Student: The target is a methylated-DNA-protein-cysteine methyltransferase-related protein from an unclassified Marinomonas.

Target sequence: MSNQAMEQFKLVLFTQLHHIPKGELITYGGLAKRSGQANYARQVGRILKMLPKDTELPWFRVVKSNYEIAFEQDSDAYIRQKTLLEAEGWLIKGQKIKKA

Starting minibinder: QEELDEEMLRFIAEIVRIALLMEYERDLEENGEELSDEAIKKIFKKVRKKVLKLIRQLLKESGDDENSKDYEQFAEEVLEKRMKEMIRYFKRRQ

This is the structural model for those sequences.
């Protein structure tokens, strides 16, 4: 994929991310598929790390295919994602995300 | 008089910010830390093209392409403001 095509893919990806509703989750692979590149789940993860820390895009609704948080439990990213998911009514136990 | 969706306007502003950060990081890798006014204008021209294309596609798919010109104008205003800020920032670093 060319640099220009990758940049356009990133913008399409952010658009799809914006449309994930409150109280819903999507996997990295699911988001990749909705963004036109079903095999780019790992690339989606790397691209989401490029977002500013104060972004309004709902990065925290993106999870692993087994519906777990991808970040280590002592990391800032884990703490932030857990807090935001709990505010939307999810129960977090370790890495696992469950509907309350 | 424009009655535009506030959430869409916030999204457009966020996308402009993110696209500029990504393009700036690419330019930094190629050209180093110092940016001339011309380099800054080139970055903004590239981002403008990509953002306007995205807006047109998004509004066409949602059936709201009647408002595309108004959302595009908003994006251009955000880009202009940020370009002036970036030019000012780098002039102070001389």
């Amino acid at each position: 994929m060319s640099n220009q095509a990758m940049e356009q893919f990133k913008l399409v990806l952010f658009t799809q991310l914006h449309h994930i509703p409150k109280g819903e989750l999507i996997t990295y692979g699911g988001l990749a598929k909705r963004s036109g590149q079903a095999n780019y789940a790992r690339q989606v993860g790397r691209i989401l790390k490029m977002l500013p820390k104060d972004t309004e895009l709902p990065w925290f609704r993106v999870v692993k295919s087994n519906y777990e948080i991808a970040f280590e439990q002592d990391s800032d990213a884990y703490i932030r994602q857990k807090t935001l998911l709990e505010a939307e009514g999810w129960l977090i136990k370790g890495q696992k995300i469950k509907k309350a | 008089q424009e009655e535009l969706d506030e959430e869409m306007l916030r999204f457009i502003a966020e996308i402009v910010r993110i696209a500029l950060l990504m393009e700036y990081e690419r330019d930094l890798e190629e050209n180093g830390e110092e940016l001339s006014d011309e380099a800054i204008k080139k970055i903004f021209k590239k981002v403008r093209k990509k953002v306007l294309k995205l807006i047109r596609q998004l509004l066409k798919e949602s059936g709201d392409d009647e408002n595309s010109k108004d959302y595009e104008q908003f994006a251009e205003e955000v880009l202009e403001k940020r370009m002036k800020e970036m030019i000012r920032y780098f002039k102070r670093r001389q």

Tutor: All structures and binding effects here are computed by a model rather than measured.

Student: Tell me if mutating the binder's Gln57 to Arg compromises predicted binding.

Tutor: No, it comes out about the same, though with doubt. Gln57, in the second helix, has no lasting contact with the target, and the Arg variant cannot be placed reliably enough to read its contacts. The starting design remains the parent sequence.

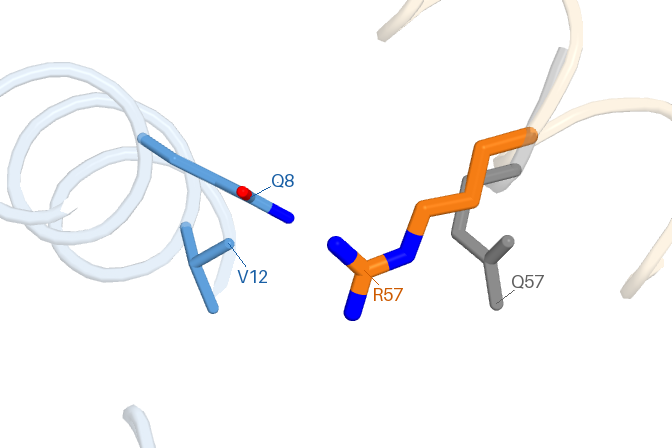
Gln57 to Arg near target Gln8 and Val12, with the old side chain gray, the new one orange and target residues blue. Dashes in these pictures mark polar contacts in a single prediction; only those that persist from model to model count as bonds in the text.

Student: Does the Glu7 to Asp candidate retain, exceed or fall short of the parent's binding?

Tutor: It is predicted to exceed it. The binder's Glu7, in the first helix, rests against target His18, whereas Asp hydrogen-bonds to it. The shorter side chain may suit that distance better. Although binder Glu23 now lies near the like-charged target Glu7, this becomes the parent sequence.

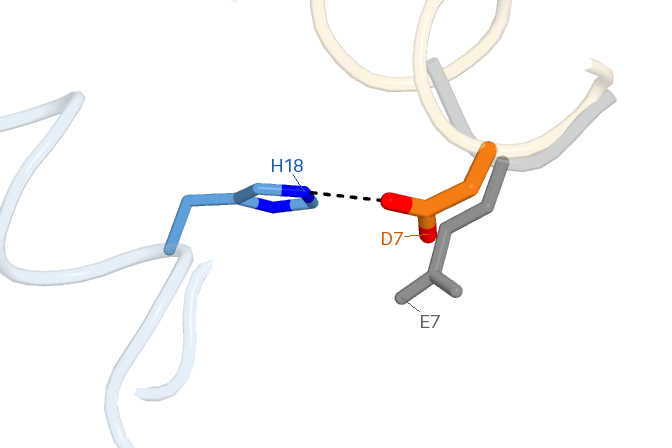
Glu7 to Asp beside target His18.

Student: Would I regret ordering Ile15 to Leu together with Lys50 to Met?

Tutor: No, modelled binding improves, and both carry forward. Leu15 lies against target Leu11 and Phe14, as Ile did. In the second helix, Met50 replaces a salt bridge to target Glu7 with packing against that residue. The bridge seems dispensable, but neither mutation can be credited alone.

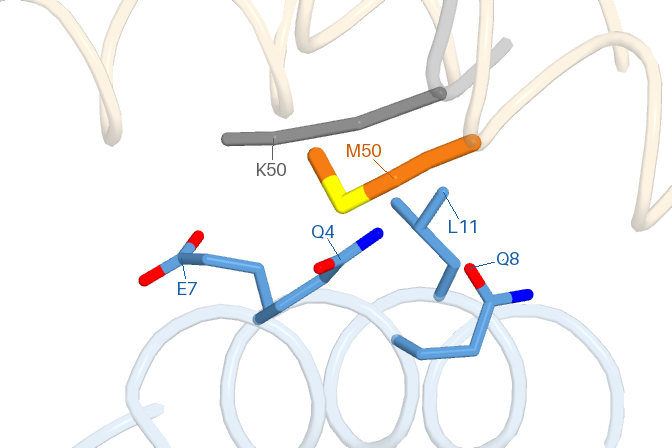
Lys50 to Met among target Gln4, Glu7, Gln8 and Leu11.

Student: Does Phe11 to Leu help or hurt?

Tutor: It helps, by prediction, and is kept. The binder's Phe11 touches target Phe14, Thr15, His18 and Leu57. Leu keeps only Thr15 and His18, while binder Asp7 now packs against His18 too. Perhaps the smaller hydrophobic side chain lets the first helix settle more comfortably.

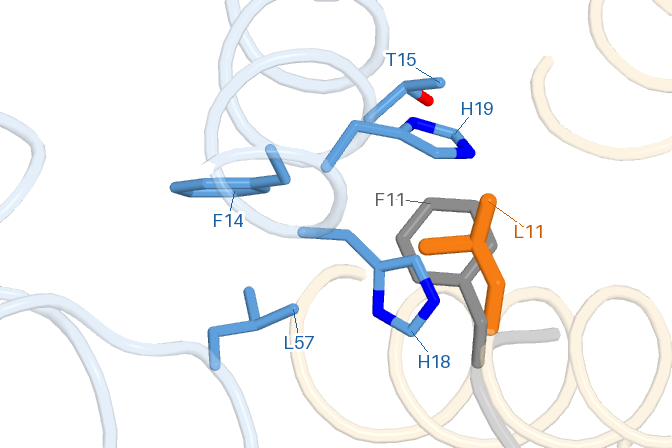
Phe11 to Leu with target Phe14, Thr15, His18, His19 and Leu57.

Student: Would changing Asp7 back to Glu make the binder hold its target less or more avidly?

Tutor: Much less avidly, the model says, so Asp stays. Glu still hydrogen-bonds to target His18 but loses the packing that Asp has. The hydrogen bond alone therefore cannot explain the preference, and the closer fit of the shorter acid probably matters.

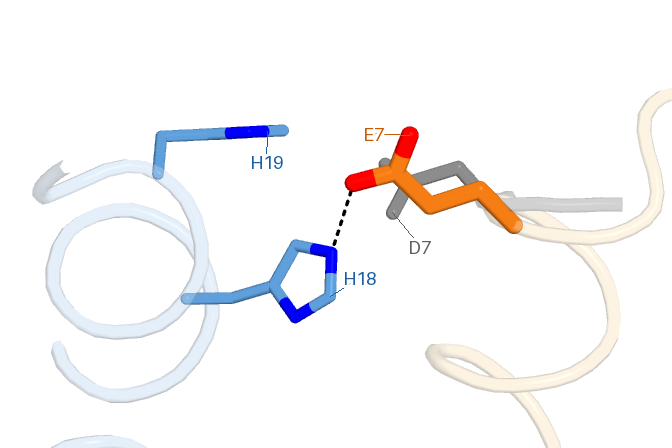
Asp7 to Glu near target His18 and His19.

Student: Categorise Met50 to Leu: affinity-enhancing, affinity-reducing or affinity-neutral.

Tutor: Affinity-neutral, as computed. Leu keeps the contact with target Glu7 and adds Gln8. Binder Met22 and Lys53 pick up target Lys10 and Gln8 respectively, while binder Ile18 loses target Pro52. Either nonpolar side chain seems acceptable, and the parent keeps Met.

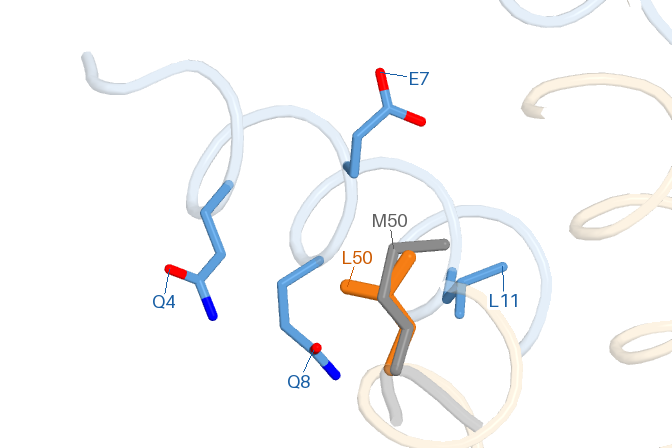
Met50 to Leu with target Gln4, Glu7, Gln8 and Leu11.

Student: Tell me if Lys46 to Arg plus Phe90 to Trp compromises binding.

Tutor: Yes, severely in the prediction, and both are dropped. Neither position, in the second and third helices respectively, holds a steady target contact before or after. Yet binder Ile18 loses target Pro52, and binder Met22 loses target Phe14. The effect looks indirect, and the contacts don't reveal which mutation causes it.

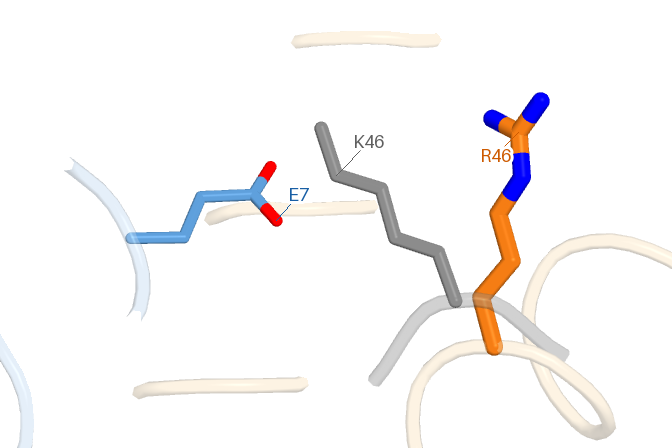
Lys46 to Arg near target Glu7.

Student: Does a candidate with Leu11 to Tyr and Lys46 to Glu retain, exceed or fall short of the parent's binding?

Tutor: It is predicted to fall far short, and is discarded. Binder Leu11 sits against target Thr15 and His18, and Lys46 has no stable partner, but the variant has no trustworthy bound arrangement. Tyr may crowd a site where Leu already beats Phe, or Glu46 may repel target Glu7. The pair doesn't separate those possibilities.

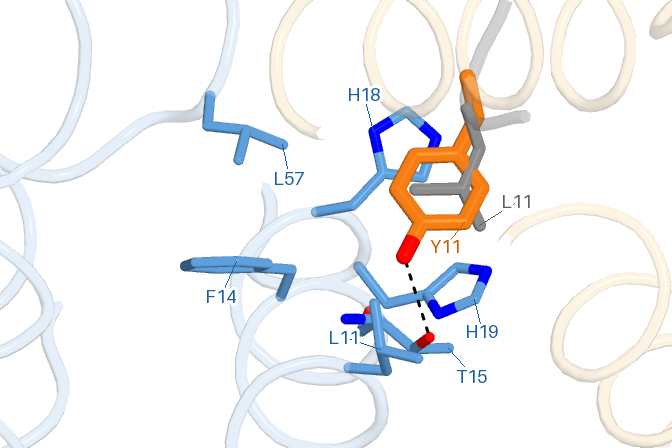
Leu11 to Tyr amid target Leu11, Phe14, Thr15, His18, His19 and Leu57.

Student: Would I regret ordering Met22 to Glu with Arg82 to Ser?

Tutor: Probably; expected binding gets much worse, so the parent stands. Binder Met22, in the first helix, lies against target Phe14 and Met50, while Arg82, in the third, has no regular target contact. The model cannot dock the variant with confidence. A charge against that greasy patch is a plausible cause, though losing Arg82 could contribute.

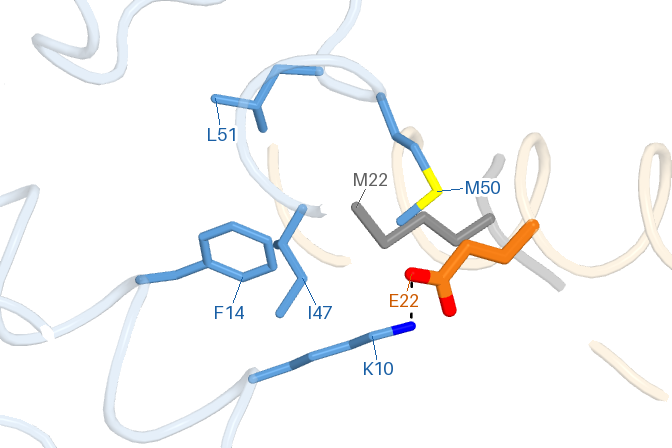
Met22 to Glu with target Lys10, Phe14, Ile47, Met50 and Leu51.

Student: Does Ile18 to Leu with Glu25 to Asp help or hurt?

Tutor: It helps in the model, giving a new parent sequence. Binder Leu18 fills the same hydrophobic patch as Ile, formed by target Phe14, Leu51, Pro52 and Leu57. Position 25 stays out of steady contact. Binder Met22 gains target Lys10, and binder Lys46 forms a salt bridge with target Glu7. Leucine's shape may fit better, but its share isn't isolated.

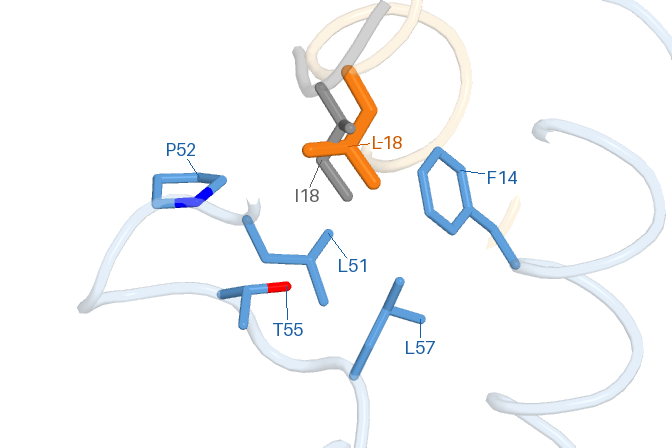
Ile18 to Leu against target Phe14, Leu51, Pro52, Thr55 and Leu57.

Student: With Leu18 back to Ile and Leu58 to Ile, is binding less or more avid?

Tutor: Far less avid, by prediction, and neither is kept. Binder Ile18 holds target Phe14 and Leu51 but loses Pro52 and Leu57, and the Lys46 salt bridge disappears. Ile58, in the second helix, touches target Thr15 just as Leu does. The lost packing points toward position 18, without proving it.

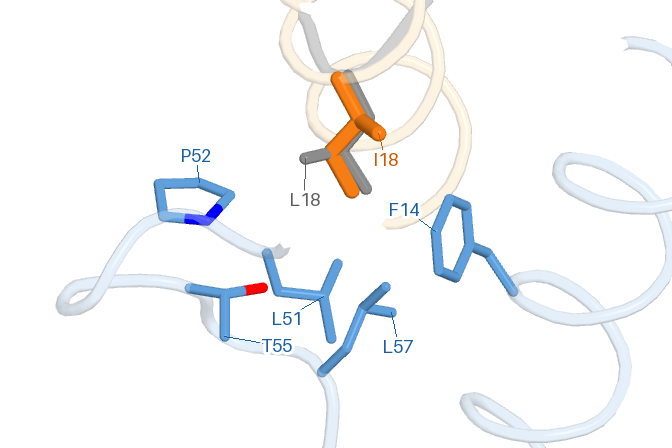
Leu18 to Ile with target Phe14, Leu51, Pro52, Thr55 and Leu57.

Student: Categorise Met22 to Arg by its effect on affinity.

Tutor: Strongly affinity-reducing, as modelled, so Met stays. It packs against target Lys10 and Phe14, whereas the Arg variant finds no reliable placement. Both charges have now fared badly here, this one on its own, which suggests the site wants an uncharged side chain.

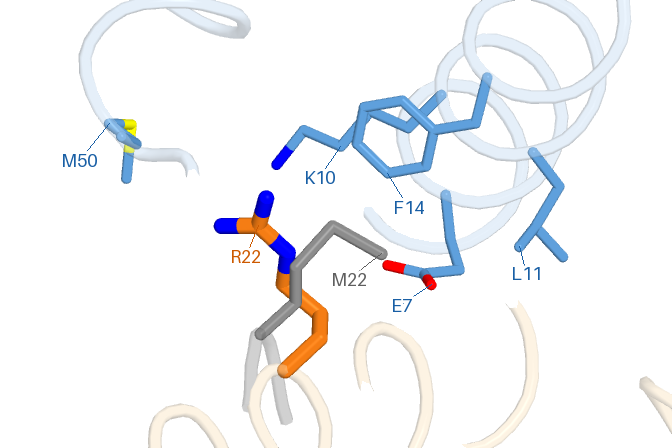
Met22 to Arg near target Glu7, Lys10, Leu11, Phe14 and Met50.

Student: Tell me if Leu58 to Trp compromises binding.

Tutor: Yes, predicted binding weakens, and the parent keeps Leu. Binder Leu58 rests on target Thr15, while Trp gives that up and only grazes target His19. Binder Leu54 gains target Val12, apparently too little to compensate. The large ring may not fit where Leu does.

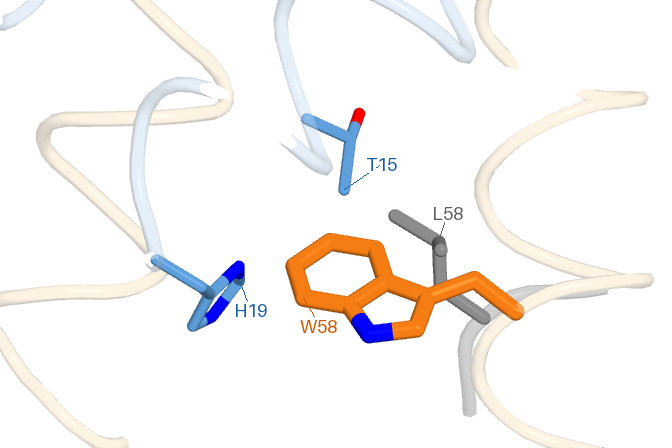
Leu58 to Trp beside target Thr15 and His19.

Student: Does Leu54 to Glu retain, exceed or fall short of the parent's binding?

Tutor: It exceeds it in the prediction and carries forward. Binder Leu54, in the second helix, touches target Leu11. Glu keeps that contact, adds Val12 and hydrogen-bonds to Thr15, so its carbon stem seems to supply packing while its tip finds a polar partner. Binder Met50 gains a backbone hydrogen bond with target Gln8, which binder Lys53 also touches. Binder Leu21 and Met22 lose target Pro52 and Phe14 respectively.

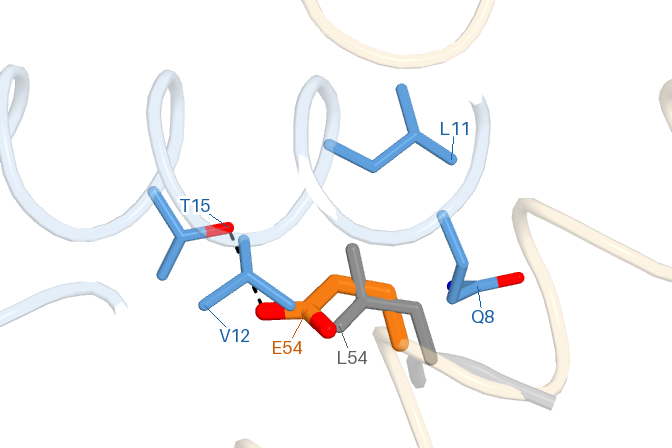
Leu54 to Glu with target Gln8, Leu11, Val12 and Thr15.

Student: Would I regret ordering Lys46 to Arg, Met50 to Leu, Gln57 to Arg and Leu58 to Ile together?

Tutor: No, computed binding improves, and all four enter the parent sequence. Arg57 packs against target Val12, where Gln had no steady contact. Arg46 gives up the salt bridge to target Glu7, Leu50 keeps touching Glu7 but loses the hydrogen bond with Gln8, and Ile58 stays on Thr15. Binder Leu21 regains target Pro52, and binder Met22 reaches target Glu7. Each mutation appeared earlier in a neutral or much worse candidate, so context seems to matter, and none earns sole credit.

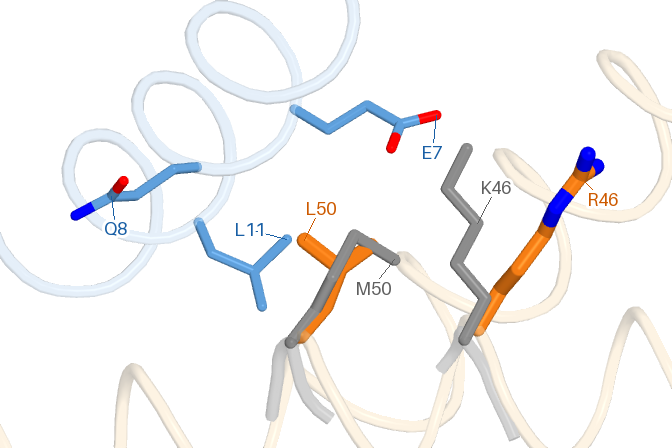
Met50 to Leu and Lys46 to Arg near target Glu7, Gln8 and Leu11.

Student: Does Leu18 to Met help or hurt?

Tutor: Neither, the model predicts, so Leu stays. Met covers the same target residues, Phe14, Leu51 and Pro52, suggesting that a flexible hydrophobic chain also fits. Binder Ala19 gains target Leu11, but binder Leu15 loses target Phe14, and binder Glu14 approaches the like-charged target Glu56.

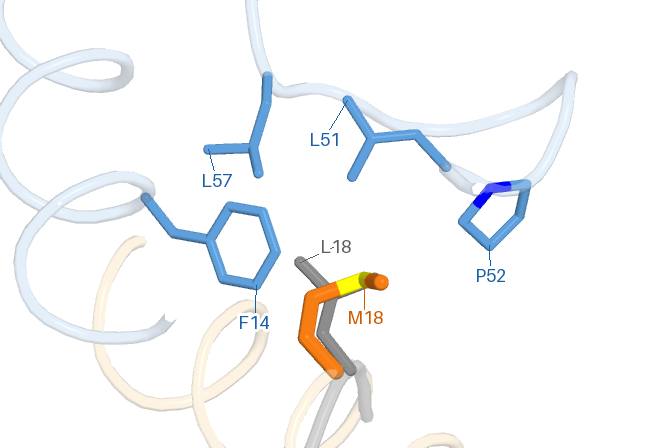
Leu18 to Met against target Phe14, Leu51, Pro52 and Leu57.

Student: With Lys49 to Glu and Glu85 to Lys, is binding less or more avid?

Tutor: About equally avid, as predicted, and the parent is unchanged. Neither position, in the second and third helices respectively, engages the target steadily with either charge. Binder Leu18 gains target Leu57, and binder Arg46 touches target Gln4 and hydrogen-bonds to its backbone, with no evident benefit.

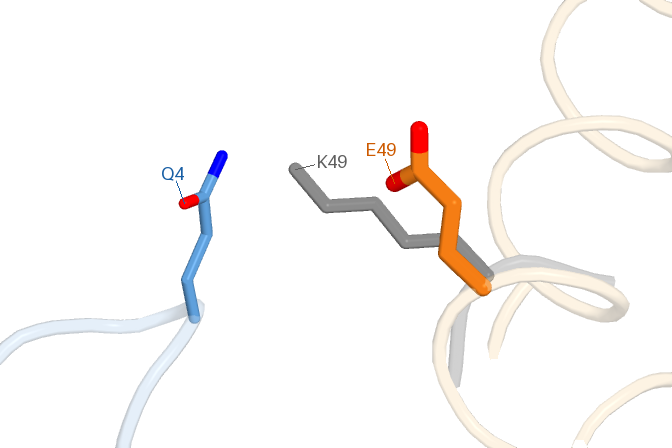
Lys49 to Glu near target Gln4.

Student: Which design is best overall?

Tutor: The parent sequence from the four-mutation candidate. It is predicted to bind far better than the start, with a confidently modelled interface.

Final sequence: QEELDEDMLRLIAELVRLALLMEYDRDLEENGEELSDEAIKKIFKRVRKLVLKEIRRILKESGDDENSKDYEQFAEEVLEKRMKEMIRYFKRRQ

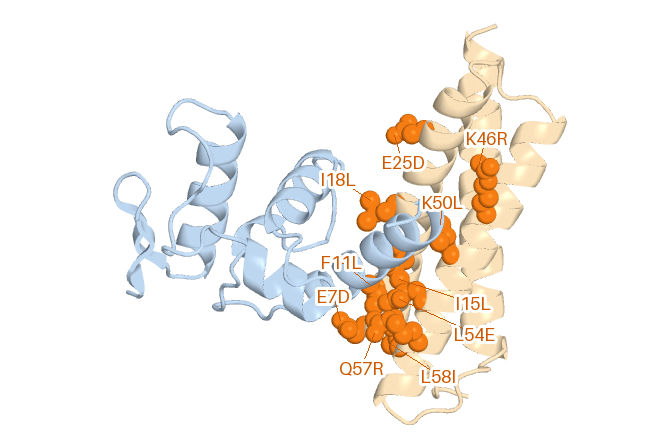
The final complex, with the target pale blue, the binder pale orange and side chains that differ from the start as orange spheres.

Student: What does this target want from a binder?

Tutor: The predictions favor two helices covering a hydrophobic patch and its polar rim. On the binder's first helix, they favor Leu15 against target Phe14, and Leu or Met at 18 against Phe14, Leu51 and Pro52, with Leu21 also on Pro52. A short acid, Asp7, and a compact hydrophobic residue, Leu11, suit target His18. Binder Glu14 hydrogen-bonds to target Thr55, while Arg17 and Arg26 form salt bridges with target Asp54 and Glu7, though none of those three is varied.

On the binder's second helix, they favor Met or Leu at 50 against target Glu7, Glu54 to combine packing with a hydrogen bond to target Thr15, and Leu or Ile at 58. Arg57 on target Val12 belongs to the best combination.

They disfavor the longer Glu at binder position 7, aromatic rings at 11 and 58, a charge at 22 and, less certainly, Ile at 18.